Q: A proline sits in a loop between two strands at the site in question on KhpA, a bacterial RNA-binding protein. What does such a surface want from a nanobody?

Target: MTEARNSDPASLVEYIARSLVRNPDDVQVLPVKSPASLILELRVNKDDIGMIIGKGGRIAKAVRVLLNAISVKKIILDDGREERYQKVLLEIVDEA

Starting nanobody: QVQLQESGGGLVQAGGSLRLSCAASRSLSSIKVVNWYRQPPGMQRELVATIVRSGRTDYADSVKGRFTISRDRARNTVYLQMNSLKPEDTGVYYCNAQLYRFGSYEPDNYWGQGTQVTVSS

A: Every answer rests on comparing predicted interfaces, so structures and outcomes alike are computed, not measured. Each step edits the parent, the best design so far. Numbering runs sequentially along each chain rather than by an antibody scheme.

Q: What does Y59I+S104T+E106V do, across CDR2 and CDR3?

A: The starting nanobody has no reliable placement, so its contacts are unknown. This step is expected to reduce affinity. The variant's placement is just as uncertain, leaving the loss unexplained.

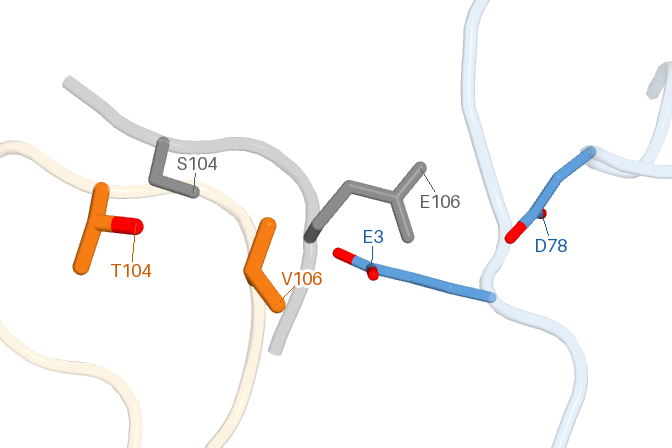
Binder edits S104T+E106V with target E3 and D78, showing old side chains in gray, new ones in orange and target residues in blue. In every panel, a dashed line is a polar contact in that particular model; the text counts only contacts that most of the models share.

Q: And N35D+E106R, adding an acid in CDR1 and reversing a CDR3 charge?

A: That pair is also expected to reduce affinity. No trustworthy pose emerges, and neither edit can be singled out.

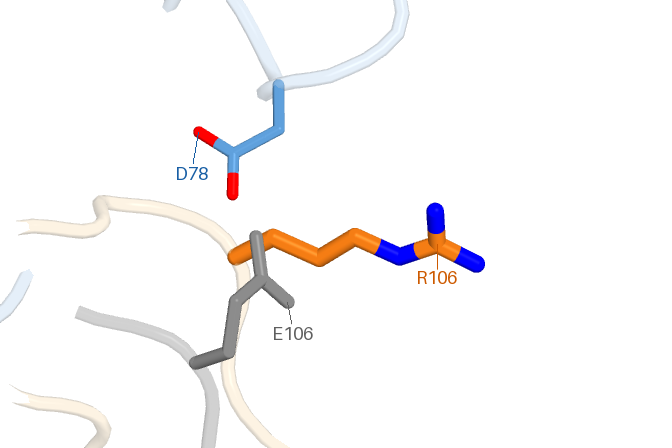
Binder edit E106R with target D78.

Q: What about R56T+D58E in CDR2?

A: Removing the positive charge while lengthening the acid is expected to reduce affinity, with no dependable contacts to say why.

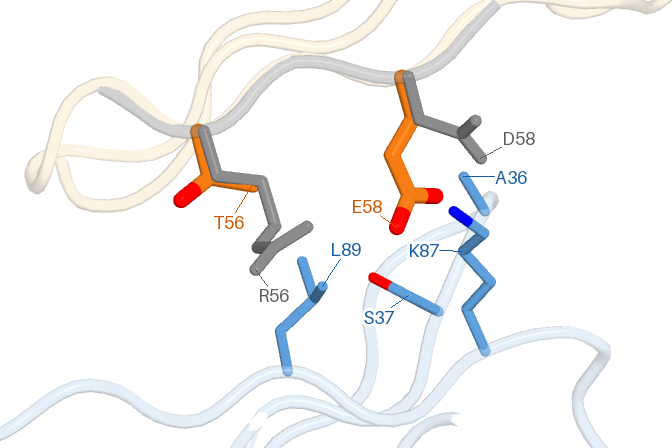
Binder edits R56T+D58E, the old binder overlaid on the new pose, with target A36, S37, K87 and L89.

Q: How does R56H+Y59W fare?

A: Reduced affinity is expected from these two ring-bearing replacements. The placement stays unresolved.

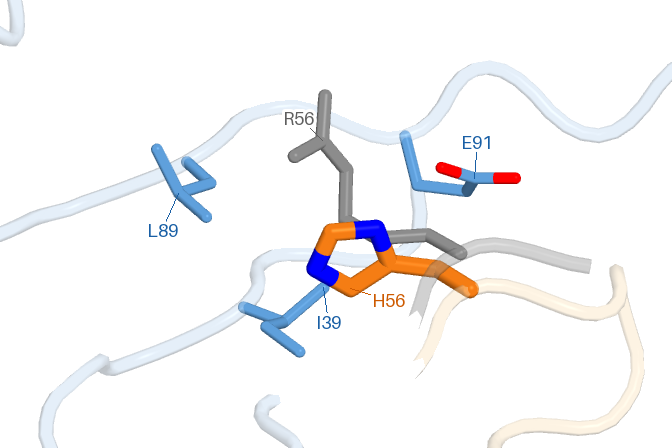
Binder edit R56H with target I39, L89 and E91.

Q: And N35D+S54G+D58L?

A: This step, which adds an acid to CDR1 and strips polar groups from CDR2, is expected to reduce affinity. Again, no settled pose offers a reason.

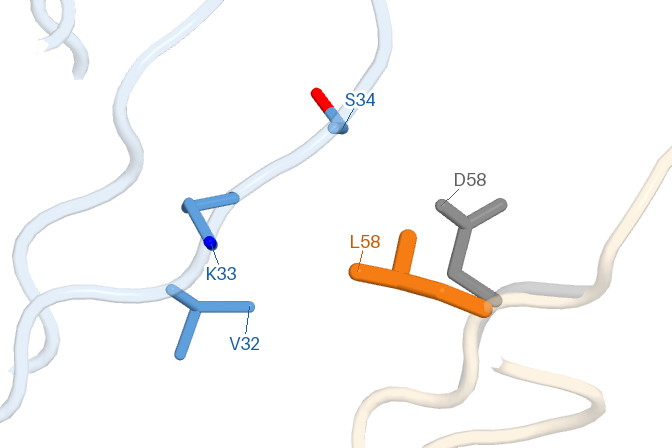
Binder edit D58L, the old binder overlaid on the new pose, with target V32, K33 and S34.

Q: What does R56H do alone?

A: It is expected to leave affinity about unchanged, and the pose remains uncertain. That suggests Y59W causes the earlier loss, at least in combination with R56H.

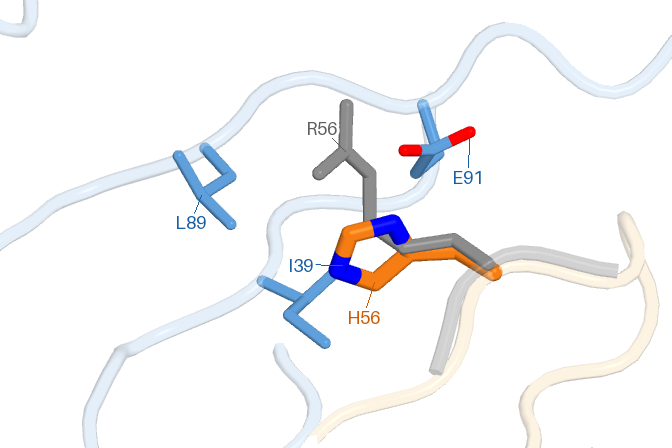
The lone binder edit R56H with target I39, L89 and E91.

Q: What about shrinking two side chains with V33A+D58G?

A: That is expected to reduce affinity. Every step so far that replaces binder D58 loses ground, though none isolates it or gives a reliable pose.

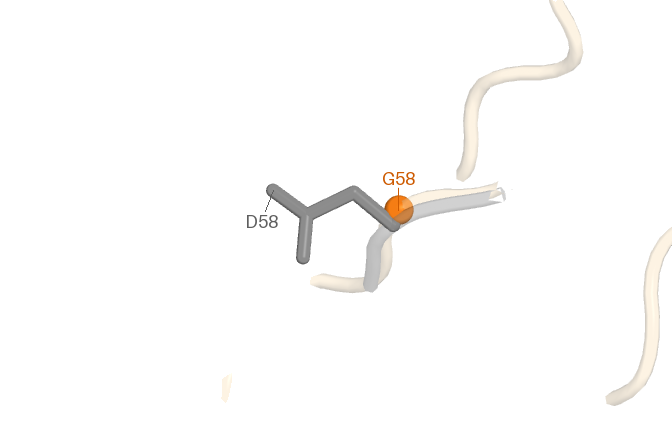
Binder edit D58G, the old binder overlaid on the new pose, with no target residue near enough to draw.

Q: And G103H in CDR3?

A: It is expected to reduce affinity, so the starting sequence remains the parent. The loop may need glycine's flexibility, but no firm contacts support that guess.

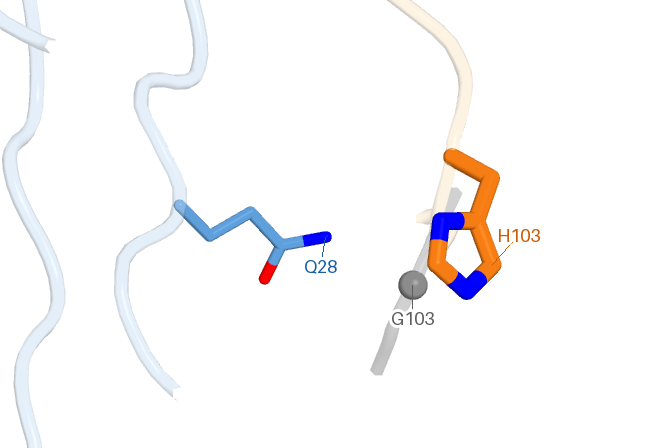
Binder edit G103H with target Q28.

Q: What happens with Y105R, in the same loop?

A: The tyrosine has no assignable contacts. Replacing it is expected to enhance affinity, and this design becomes the parent. The nanobody now takes a definite pose, with R105 forming a salt bridge to target D8, hydrogen bonding to S11 and lying against P31 and I75. Arginine probably suits this mixed patch because its charged tip serves the polar residues while its long stem covers the nonpolar ones.

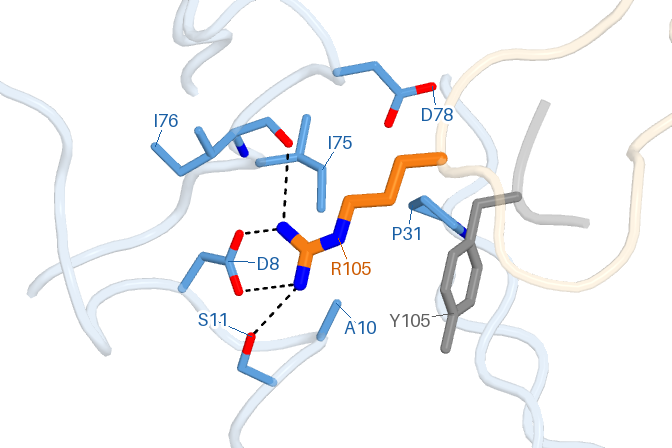
Binder edit Y105R with target D8, A10, S11, P31, I75, I76 and D78.

Q: What does R53H+Y59K+S104I do to that parent?

A: Binder R53 pairs with the charge of target E95 and hydrogen bonds to the A96 backbone. Y59 only grazes target P35 and A36, as S104 does L30 and D78. Affinity is expected to hold steady, so the parent stays. H53 hydrogen bonds to target E95, rests on R43 and bonds through its backbone to E41, while binder V52 gains packing on V32, I39 and E41. K59 and I104 remain peripheral. The new contacts may simply offset the lost salt bridge.

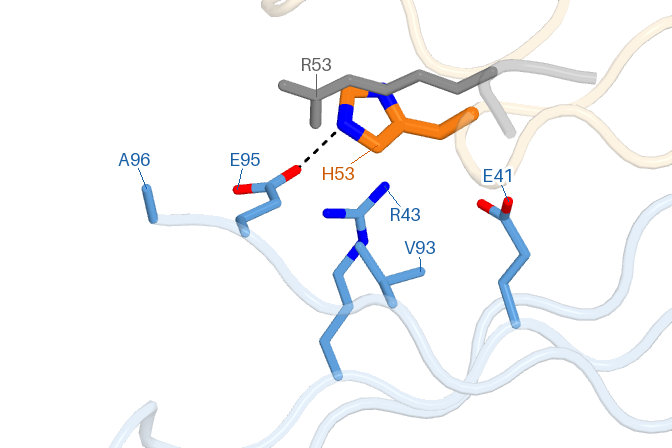
Binder edit R53H with target E41, R43, V93, E95 and A96.

Q: And F102W+G103A+S104R?

A: Binder F102 rests on target Q28, G103 skims it, and S104 brushes L30 and D78. This step is expected to reduce affinity sharply, and the defined pose disappears. Enlarging three consecutive residues may distort the loop that presents R105, though their separate effects are unknown.

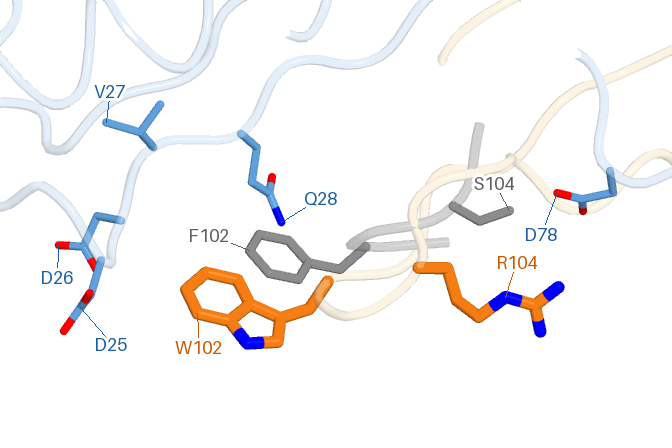
Binder edits F102W+S104R with target D25, D26, V27, Q28 and D78.

Q: What about K32P+S54A+Y100F, one edit in each CDR?

A: Binder K32 sits near the like charge of target R43, and S54 hydrogen bonds to E91. Y100 covers target L30 and V32 and bonds to the P31 backbone. The step is expected to enhance affinity greatly, and all three edits carry forward. P32 now meets target L30, A54 touches E91, and F100 spreads over L30, P31 and V32. Binder V52 also settles against V32 and I39, and R53 gains a salt bridge to E41. Less repulsion and better nonpolar coverage of the strands are plausible causes, but no single edit can take the credit.

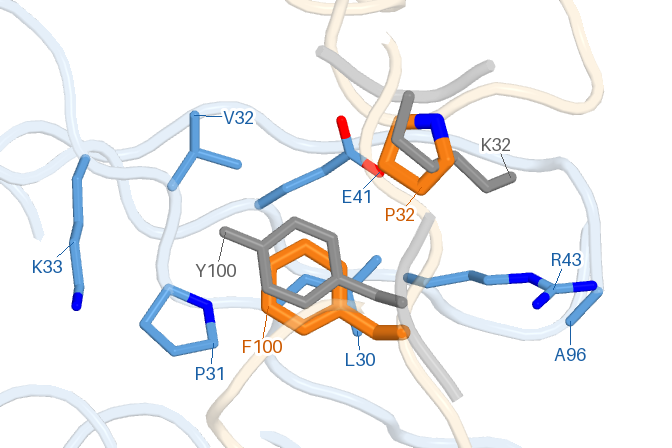
Binder edits K32P+Y100F with target L30, P31, V32, K33, E41, R43 and A96.

Q: How does A54S+E106S compare?

A: Binder A54 touches target E91. E106 lies against target L77 and forms a salt bridge with R81, but sits near the acids D78 and D79. No real change in affinity is expected, and the parent is kept. S54 regains its hydrogen bond to E91, and S106 hydrogen bonds to D78. Losing attraction and repulsion together may balance out, and the result hints that S54A is not the main source of the previous gain.

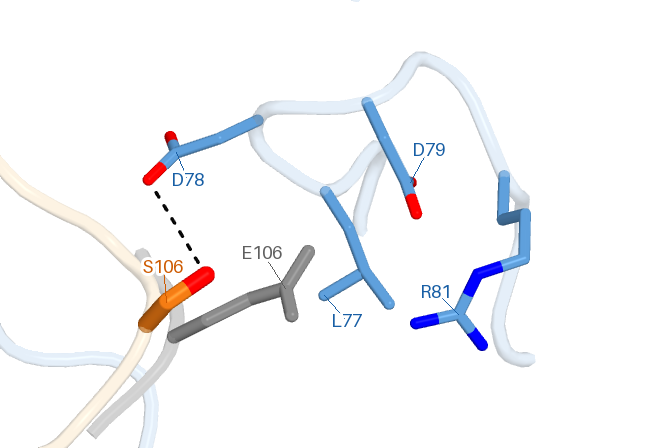
Binder edit E106S with target L77, D78, D79 and R81.

Q: And F102D?

A: The phenylalanine leans on target Q28. With aspartate there, expected affinity is about the same, so F102 stays. D102 hardly reaches Q28, suggesting that the ring's contact contributes little.

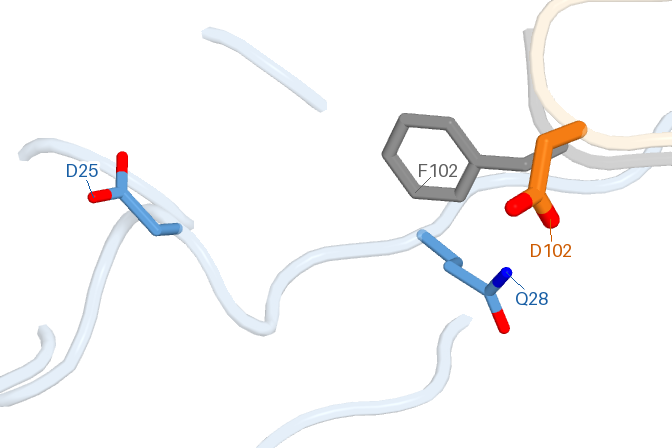
Binder edit F102D with target D25 and Q28.

Q: What comes of V33A+S104L?

A: Binder V33 contacts target V32, and in this parent S104 hydrogen bonds to D78. Together the edits are expected to enhance affinity, giving a new parent. A33 still meets V32, and L104 lies against D78. Binder Q98 gains a hydrogen bond to the target K33 backbone, while E106 bonds through its backbone to D78 and no longer holds its charge close to that acid. A small resettling of CDR3 may explain the gain, but neither edit is isolated.

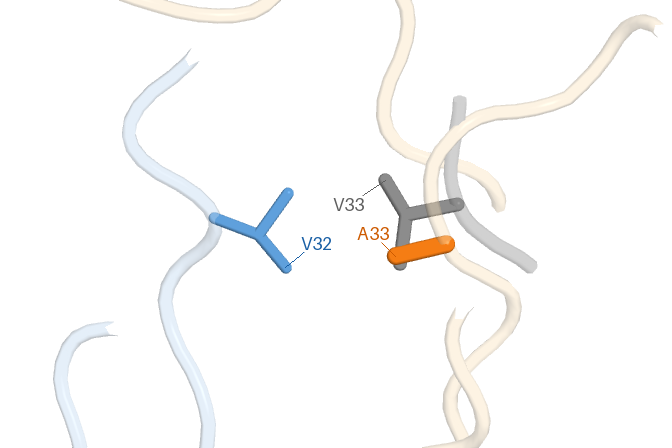
Binder edit V33A with target V32.

Q: What about D58Y+F102H+E106D?

A: Binder D58 nestles against target S34 and P35, hydrogen bonding to S34 and the backbone of A36 and S37. F102 rests on target Q28, and E106 engages D78 and R81. The combination is expected to reduce affinity and is not kept. Y58 lies against target S34, I39 and L89 without those hydrogen bonds, and H102 only skims Q28. D106 keeps the R81 bridge but sits near the acids D78 and D79. Binder Q98 gains packing on K33, yet A33 loses V32, and V52 and R56 lose I39. Since position 102 tolerates aspartate, the likelier costs are the lost D58 bonds and renewed repulsion at 106.

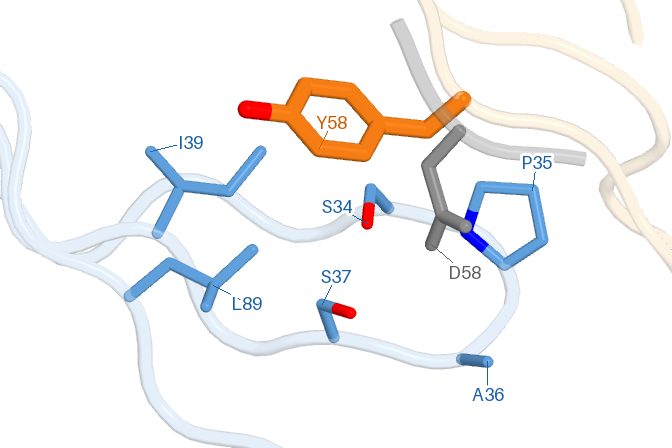
Binder edit D58Y with target S34, P35, A36, S37, I39 and L89.

Q: Which design is best overall?

A: The one carrying K32P+V33A+S54A+Y100F+S104L+Y105R. These edits are expected to enhance affinity greatly over the start, and the interface is predicted with confidence.

Final nanobody: QVQLQESGGGLVQAGGSLRLSCAASRSLSSIPAVNWYRQPPGMQRELVATIVRAGRTDYADSVKGRFTISRDRARNTVYLQMNSLKPEDTGVYYCNAQLFRFGLREPDNYWGQGTQVTVSS

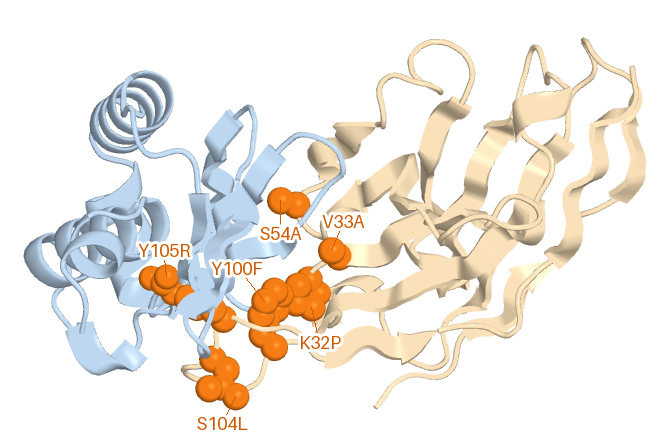
The final complex, with the target in pale blue, the binder in pale orange and side chains that differ from the start as orange spheres.

Q: So what does this target want from a binder?

A: The predictions most clearly favor arginine at binder position 105, reaching target D8 and S11 across P31 and I75. They also favor nonpolar side chains at binder 32, 33, 52 and 100 over the strand surface formed by target L30, P31, V32 and I39, along with leucine at 104, though that evidence comes from grouped edits and contacts.

Around this core, they favor keeping the polar partners: binder D58 hydrogen bonding to the loop around target P35, and binder R53, R56 and E106 pairing with target E41, E91 and R81 respectively. Positions 53, 54, 102 and 106 appear to allow some substitution. The predictions argue against replacing D58, enlarging 102 through 104 together or giving up G103, and, more tentatively, against a positive charge at binder 32 beside target R43.